User: A phenylalanine sits amid the helical binding site of this target, a DUF507 domain-containing protein from Candidatus Moranbacteria.

The target sequence: MNNQTQLQQTLIDELGLSTLPPEKQEELLVKMTEVVLKRIFVETMEKLSEADQEEYSKMIDANAAPEEVEKFLTEKIANYDEMVKKVVEDFKNSLKQSE

The starting minibinder: RRRARILRIMRKIRRKYGGRRRTRRGRRLRISVLVALLPGEERALSEIGLAALVEAMQLAIASSEEEEEQ

Predicted structure:
Amino acid sequence: MNNQTQLQQTLIDELGLSTLPPEKQEELLVKMTEVVLKRIFVETMEKLSEADQEEYSKMIDANAAPEEVEKFLTEKIANYDEMVKKVVEDFKNSLKQSE
Amino acid sequence: RRRARILRIMRKIRRKYGGRRRTRRGRRLRISVLVALLPGEERALSEIGLAALVEAMQLAIASSEEEEEQ
Repeated sequence: MNNQTQLQQTLIDELGLSTLPPEKQEELLVKMTEVVLKRIFVETMEKLSEADQEEYSKMIDANAAPEEVEKFLTEKIANYDEMVKKVVEDFKNSLKQSE
Repeated sequence: RRRARILRIMRKIRRKYGGRRRTRRGRRLRISVLVALLPGEERALSEIGLAALVEAMQLAIASSEEEEEQ
């Protein structure tokens, strides 16, 4: 088995989903993926100025490669990886209701 | 309005990436990013790279339903 399967099971256990049937576990993971990534995207856009949001929009029109978009975002948003971490932690805390 | 602009950008992403949102590769990419991020092992983000995160974000937007807000 590869590390992804092990990490997925660890995530399932951490989220308290182990009692669900495996089919439901995967369905919830897929839905959580969409929620988390959408939140990261929205926060990303909110950190950009209006002019930078328009530049991002033009990059989408031009079919910019993900590497080109990454460079743009990291140049415009200081400590982008820390922003991503915070969004993920906030999402995890909301699921656990642990405070 | 900032929120209205963000919603327009999301609609654009849905138009540009809509055909890719259901591919096996696209789904696998998004799940790989999720399982790297949520267990709290931050090294996995650096191993995947932010470009993979960017692609996964855009595909996730393409898969989401359009929202209407008043």

How do they meet?

Expert: That residue, target F41, touches M10 and I13 on binder helix 1 and M57 and I61 on helix 4. Binder helix 2 reaches target L11, L29 and T33. All structures and binding outcomes here are computed, not measured. Mutations go into the template, the best binder so far.

User: What does R2->W + K12->R + A51->S do?

Expert: Predicted affinity decreases sharply. In the template, binder R2 hydrogen-bonds to the target backbone at E46 and L48, binder K12 pairs with target D61, and binder A51 rests on target P66 and E67. The new design has no reliable placement, so the cause is unclear.

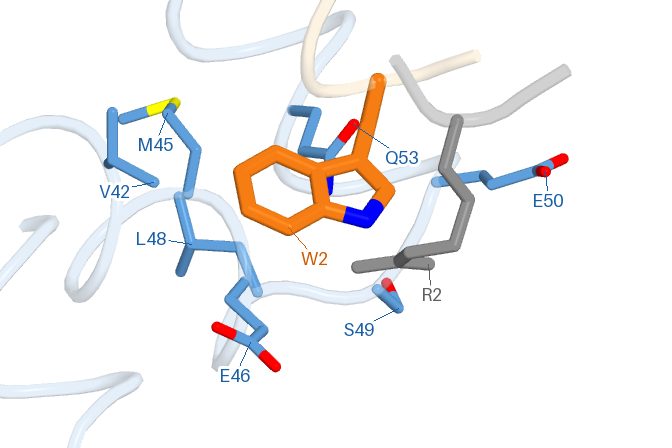
R2->W near target E46 and L48, with the old side chain gray, the new one orange and target residues blue. Throughout, dashed lines are the polar contacts of just the one model drawn; the text counts only contacts that most of the models share.

User: And R8->W + E42->L + L50->G?

Expert: Computed binding goes down steeply. Binder position 8 loses its salt bridge to target E54, and glycine gives up most of the leucine's packing against target E70 and Y80. Glycine may also loosen helix 4. The binder's new loop residue L42 meets target K85, apparently too little compensation.

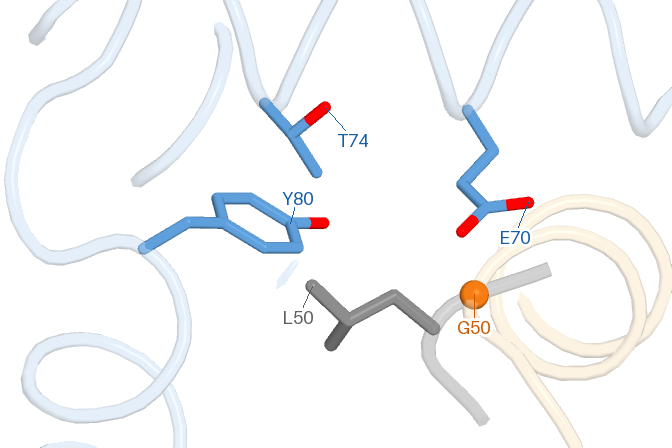
L50->G beside target E70, T74 and Y80.

User: How about K12->L + M57->P + E67->A?

Expert: This design comes out far behind in the prediction, with no dependable pose. It removes the charges that pair with target D61 and K38, along with the methionine lying against target L37, I40 and F41. Proline could also disrupt helix 4.

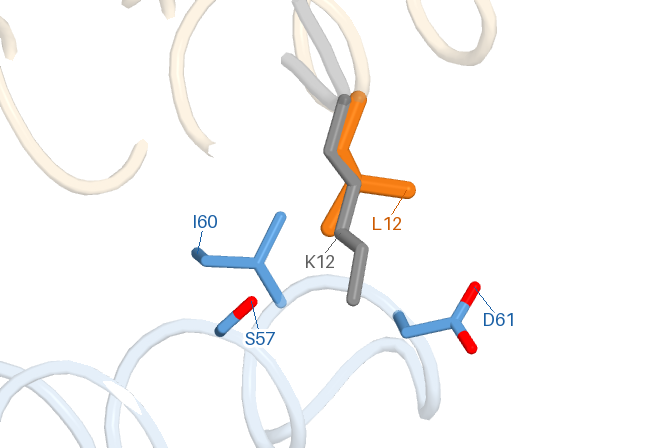
K12->L beside target S57, I60 and D61.

User: What happens with Y17->F + G19->R + R30->L?

Expert: The set is predicted to be harmless but brings no gain, so the template stays. Binder F17 touches target I60 as the tyrosine does, suggesting the hydroxyl is dispensable. Binder loop position 19 still has no lasting partner, and position 30 shifts from target L37 to T33.

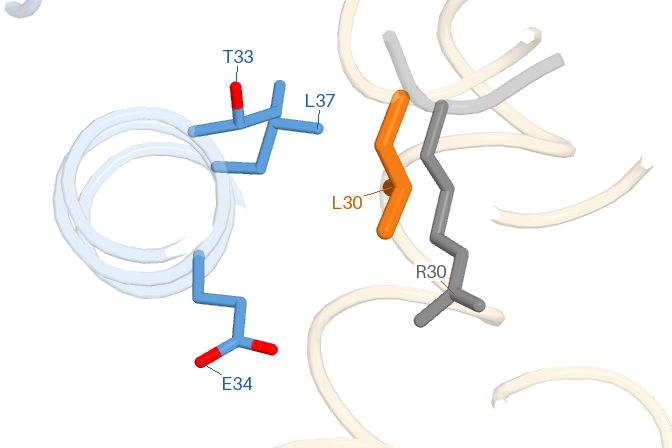
R30->L near target T33, E34 and L37.

User: And R5->F + R8->L + L50->F?

Expert: The predicted effect is strongly negative. The template's helix 1 arginines form salt bridges with an acidic patch, target E50 and E54, which hydrophobic replacements cannot do. Without a trustworthy pose, the phenylalanine's fit against target E70 and Y80 is unknown.

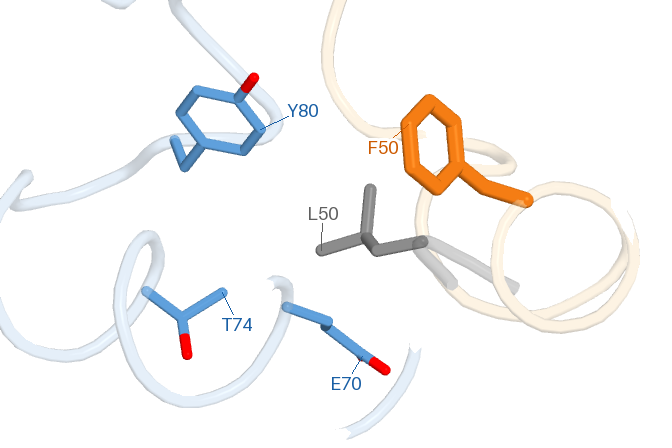
L50->F overlaid on the template's pose, near target E70, T74 and Y80.

User: What about R5->H + I31->T + L50->N?

Expert: Predicted affinity decreases greatly, and the binder's placement is uncertain. Histidine, shorter and mostly neutral, probably replaces arginine poorly beside target E50 and E54. Asparagine puts a polar group where leucine meets target Y80, while binder I31 has only glancing contacts to lose.

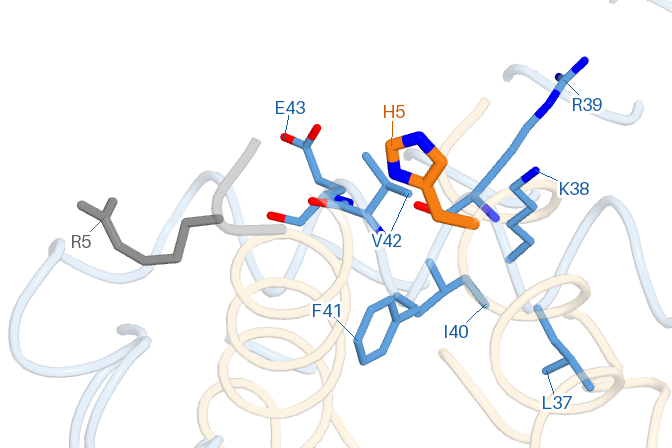
R5->H overlaid on the template's pose, with target K38, F41 and V42.

User: How does R5->H + E42->W + V54->Y fare?

Expert: It is predicted to be very harmful, and no convincing pose emerges. Binder R5 is lost again, and tyrosine may be too large where binder V54 nestles against target P66, V69 and E70. Binder E42 only brushes target K85. No mutation can be singled out.

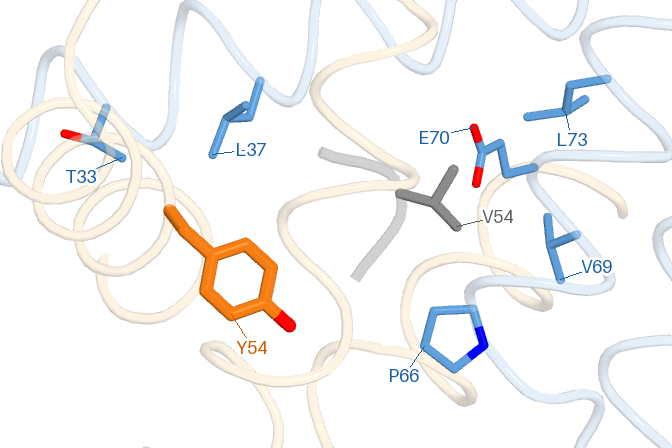
V54->Y overlaid on the template's pose, near target P66, V69 and E70.

User: And L45->I + L50->R + I61->V?

Expert: Computed binding holds about level, and the template is kept. Binder R50 adds salt bridges to target E70 and D81, and binder I45 on helix 3 settles against target D81 and V84. The smaller binder V61 keeps target F41 but loses K38, so gains and losses may cancel.

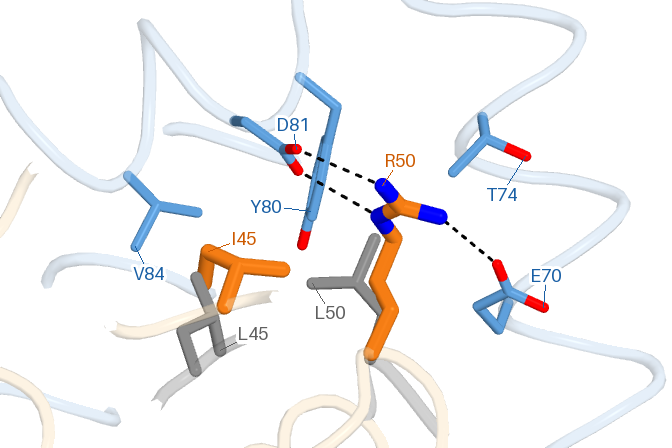
L50->R + L45->I near target E70, Y80, D81 and V84.

User: What does Y17->L + I31->R + L38->F do?

Expert: It comes out far behind in the prediction. Binder L38, on helix 2, normally tucks among target L11, V88, F91 and K92. A rigid ring might crowd that spot, or the added charge might suit position 31 badly, but the pose is too uncertain to tell.

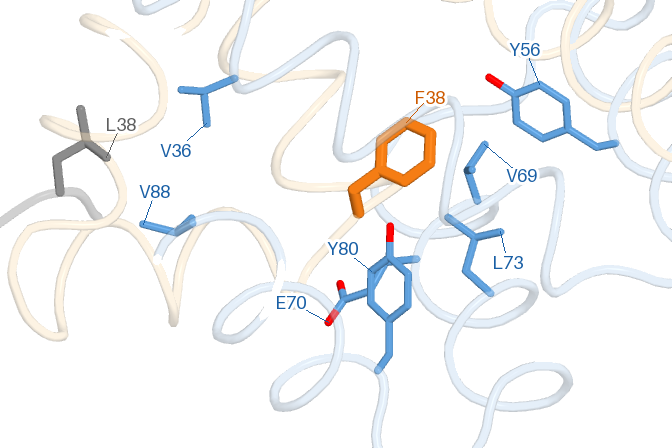
L38->F overlaid on the template's pose, with target V36, L73, Y80 and V88.

User: How about R30->L + S32->R + L53->F?

Expert: Predicted affinity increases, and this design becomes the template. Where binder L53 touches only target V84, phenylalanine also reaches target L37 and I40, plausibly filling hydrophobic space between helices. Binder L30 moves from target L37 to T33, adding a backbone hydrogen bond, and binder R32 trades a hydrogen bond with target Q4 for packing. R30->L also appears in an earlier neutral design, so the ring is a tempting explanation, though it is not isolated.

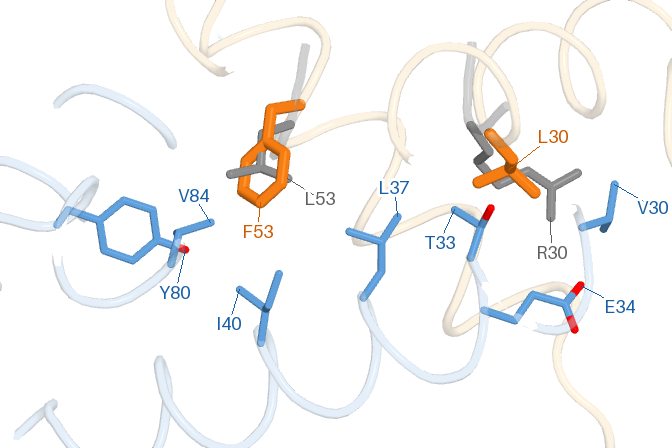
L53->F + R30->L near target T33, L37, I40 and V84.

User: And L34->T + S63->A + E65->Q?

Expert: The predicted effect is roughly neutral, so these are not carried forward. Binder T34 loses the leucine's contacts with target L11 and M32 but hydrogen-bonds to target T33, perhaps an even trade. Binder A63 touches target E34 without the serine's hydrogen bond, and binder position 65 remains peripheral.

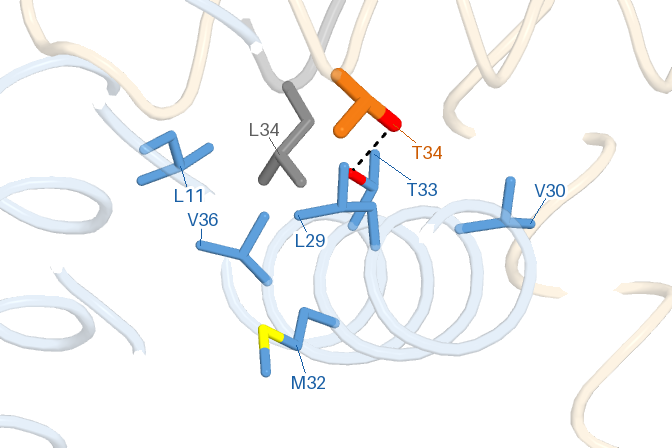
L34->T among target L11, L29, M32 and T33.

User: What happens with L30->F + L50->R + E55->L?

Expert: Computed binding goes up, and all three mutations enter the template. Binder F30 keeps the backbone hydrogen bond to target T33 and spreads across target V30, E34 and L37. Binder R50 forms salt bridges with target E70 and D81, which leucine cannot. Binder L55 rests on target P66, where the glutamate has no stable contact. Broader packing and matched charge may both contribute.

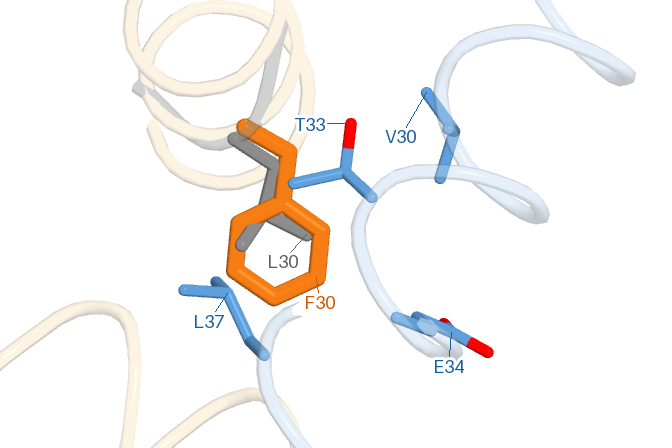
L30->F beside target V30, T33, E34 and L37.

User: What about R27->Y + I31->L + A60->L?

Expert: Predicted affinity decreases sharply. Binder Y27 lies against target L29, V30 and T33 but forfeits the salt bridge to target E26. Binder L31 shifts toward target L7 and L11, while binder L60 stays on target L37. Binder F30 also loses its backbone hydrogen bond, suggesting that helix 2 sits less well.

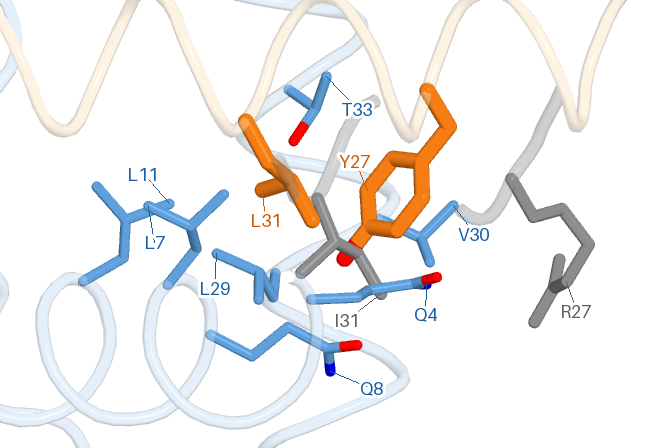
I31->L + R27->Y near target L7, Q8, L11, L29 and V30.

User: And R32->N + G40->D + F53->M?

Expert: The predicted effect is strongly negative. Binder M53 retains target Y80 and V84 but loses L37 and I40, consistent with the ring usefully spanning those helices. However, binder N32 also nearly leaves target Q4, and binder loop residue D40 finds no lasting partner, so the blame may be shared.

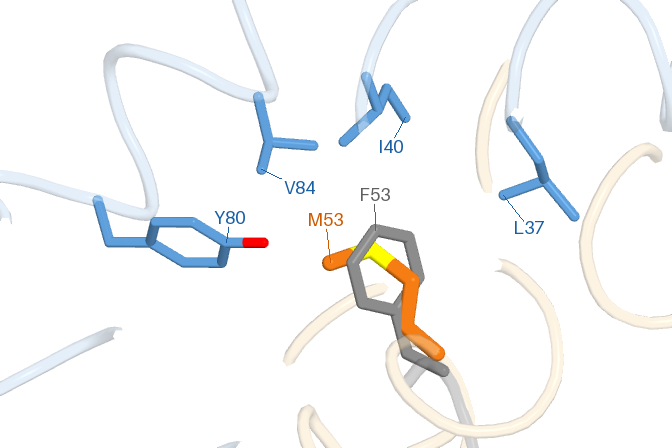
F53->M among target L37, I40, Y80 and V84.

User: How does E42->Q + R50->K + S64->W fare?

Expert: Computed binding goes down a long way. Binder K50 keeps the salt bridge to target D81 but not to E70; arginine's broader charged group may span them better. Binder W64 leans on target K38, and binder Q42 still just grazes target K85. These modest changes do not fully explain the drop.

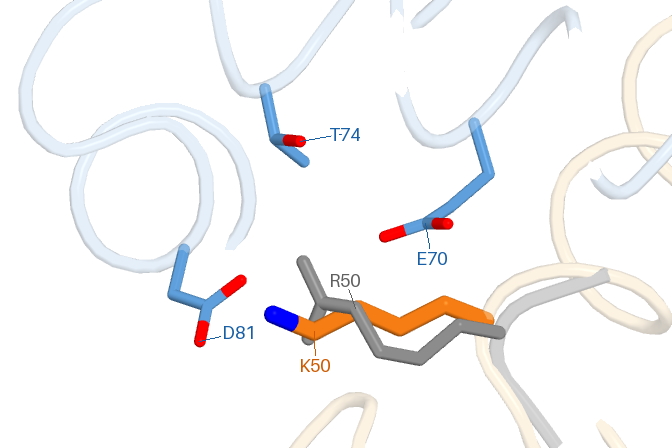
R50->K beside target E70, T74 and D81.

User: What does Y17->K + A51->E + A60->G do?

Expert: It is predicted to be very harmful. Binder E51 still touches target P66 and E67, but brings negative charge to an acidic region, and binder R50 loses its salt bridge to target E70. Binder G60 gives up target L37 and may weaken helix 4, while binder K17 loses a faint contact with target I60.

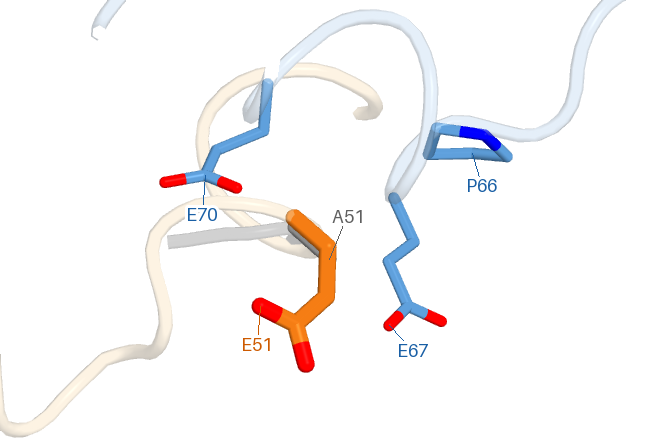
A51->E near target P66, E67 and E70.

User: Which design is best overall?

Expert: The template carrying R30->F + S32->R + L50->R + L53->F + E55->L comes out far ahead of the start in the prediction, with a confidently modelled interface.

Its sequence: RRRARILRIMRKIRRKYGGRRRTRRGRRLFIRVLVALLPGEERALSEIGRAAFVLAMQLAIASSEEEEEQ

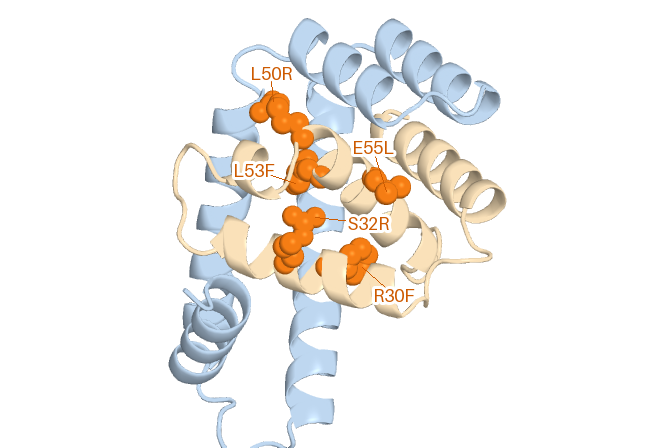
The whole final complex, with the target pale blue, the binder pale orange and side chains changed from the start as orange spheres.

User: What does this target want from a binder?

Expert: The predictions favor a hydrophobic center bordered by positive charges, though grouped mutations leave individual roles inferred. Aromatic binder F30 and F53 both reach target L37. Nonpolar binder M10, I13, M57 and I61 cover target F41, binder L38 meets target L11 and F91, and binder A51, V54 and L55 line the stretch from target P66 to E70.

Around these, binder R5 pairs with target E50 and E54, binder K12 with target D61, binder R27 with target E26, and binder R50 with target E70 and D81.

The predictions disfavor designs that strip those charges, put an acid at binder position 51, enlarge positions 38 or 54 to rings, trade the ring at 53 for methionine, or place glycine or proline in helix 4.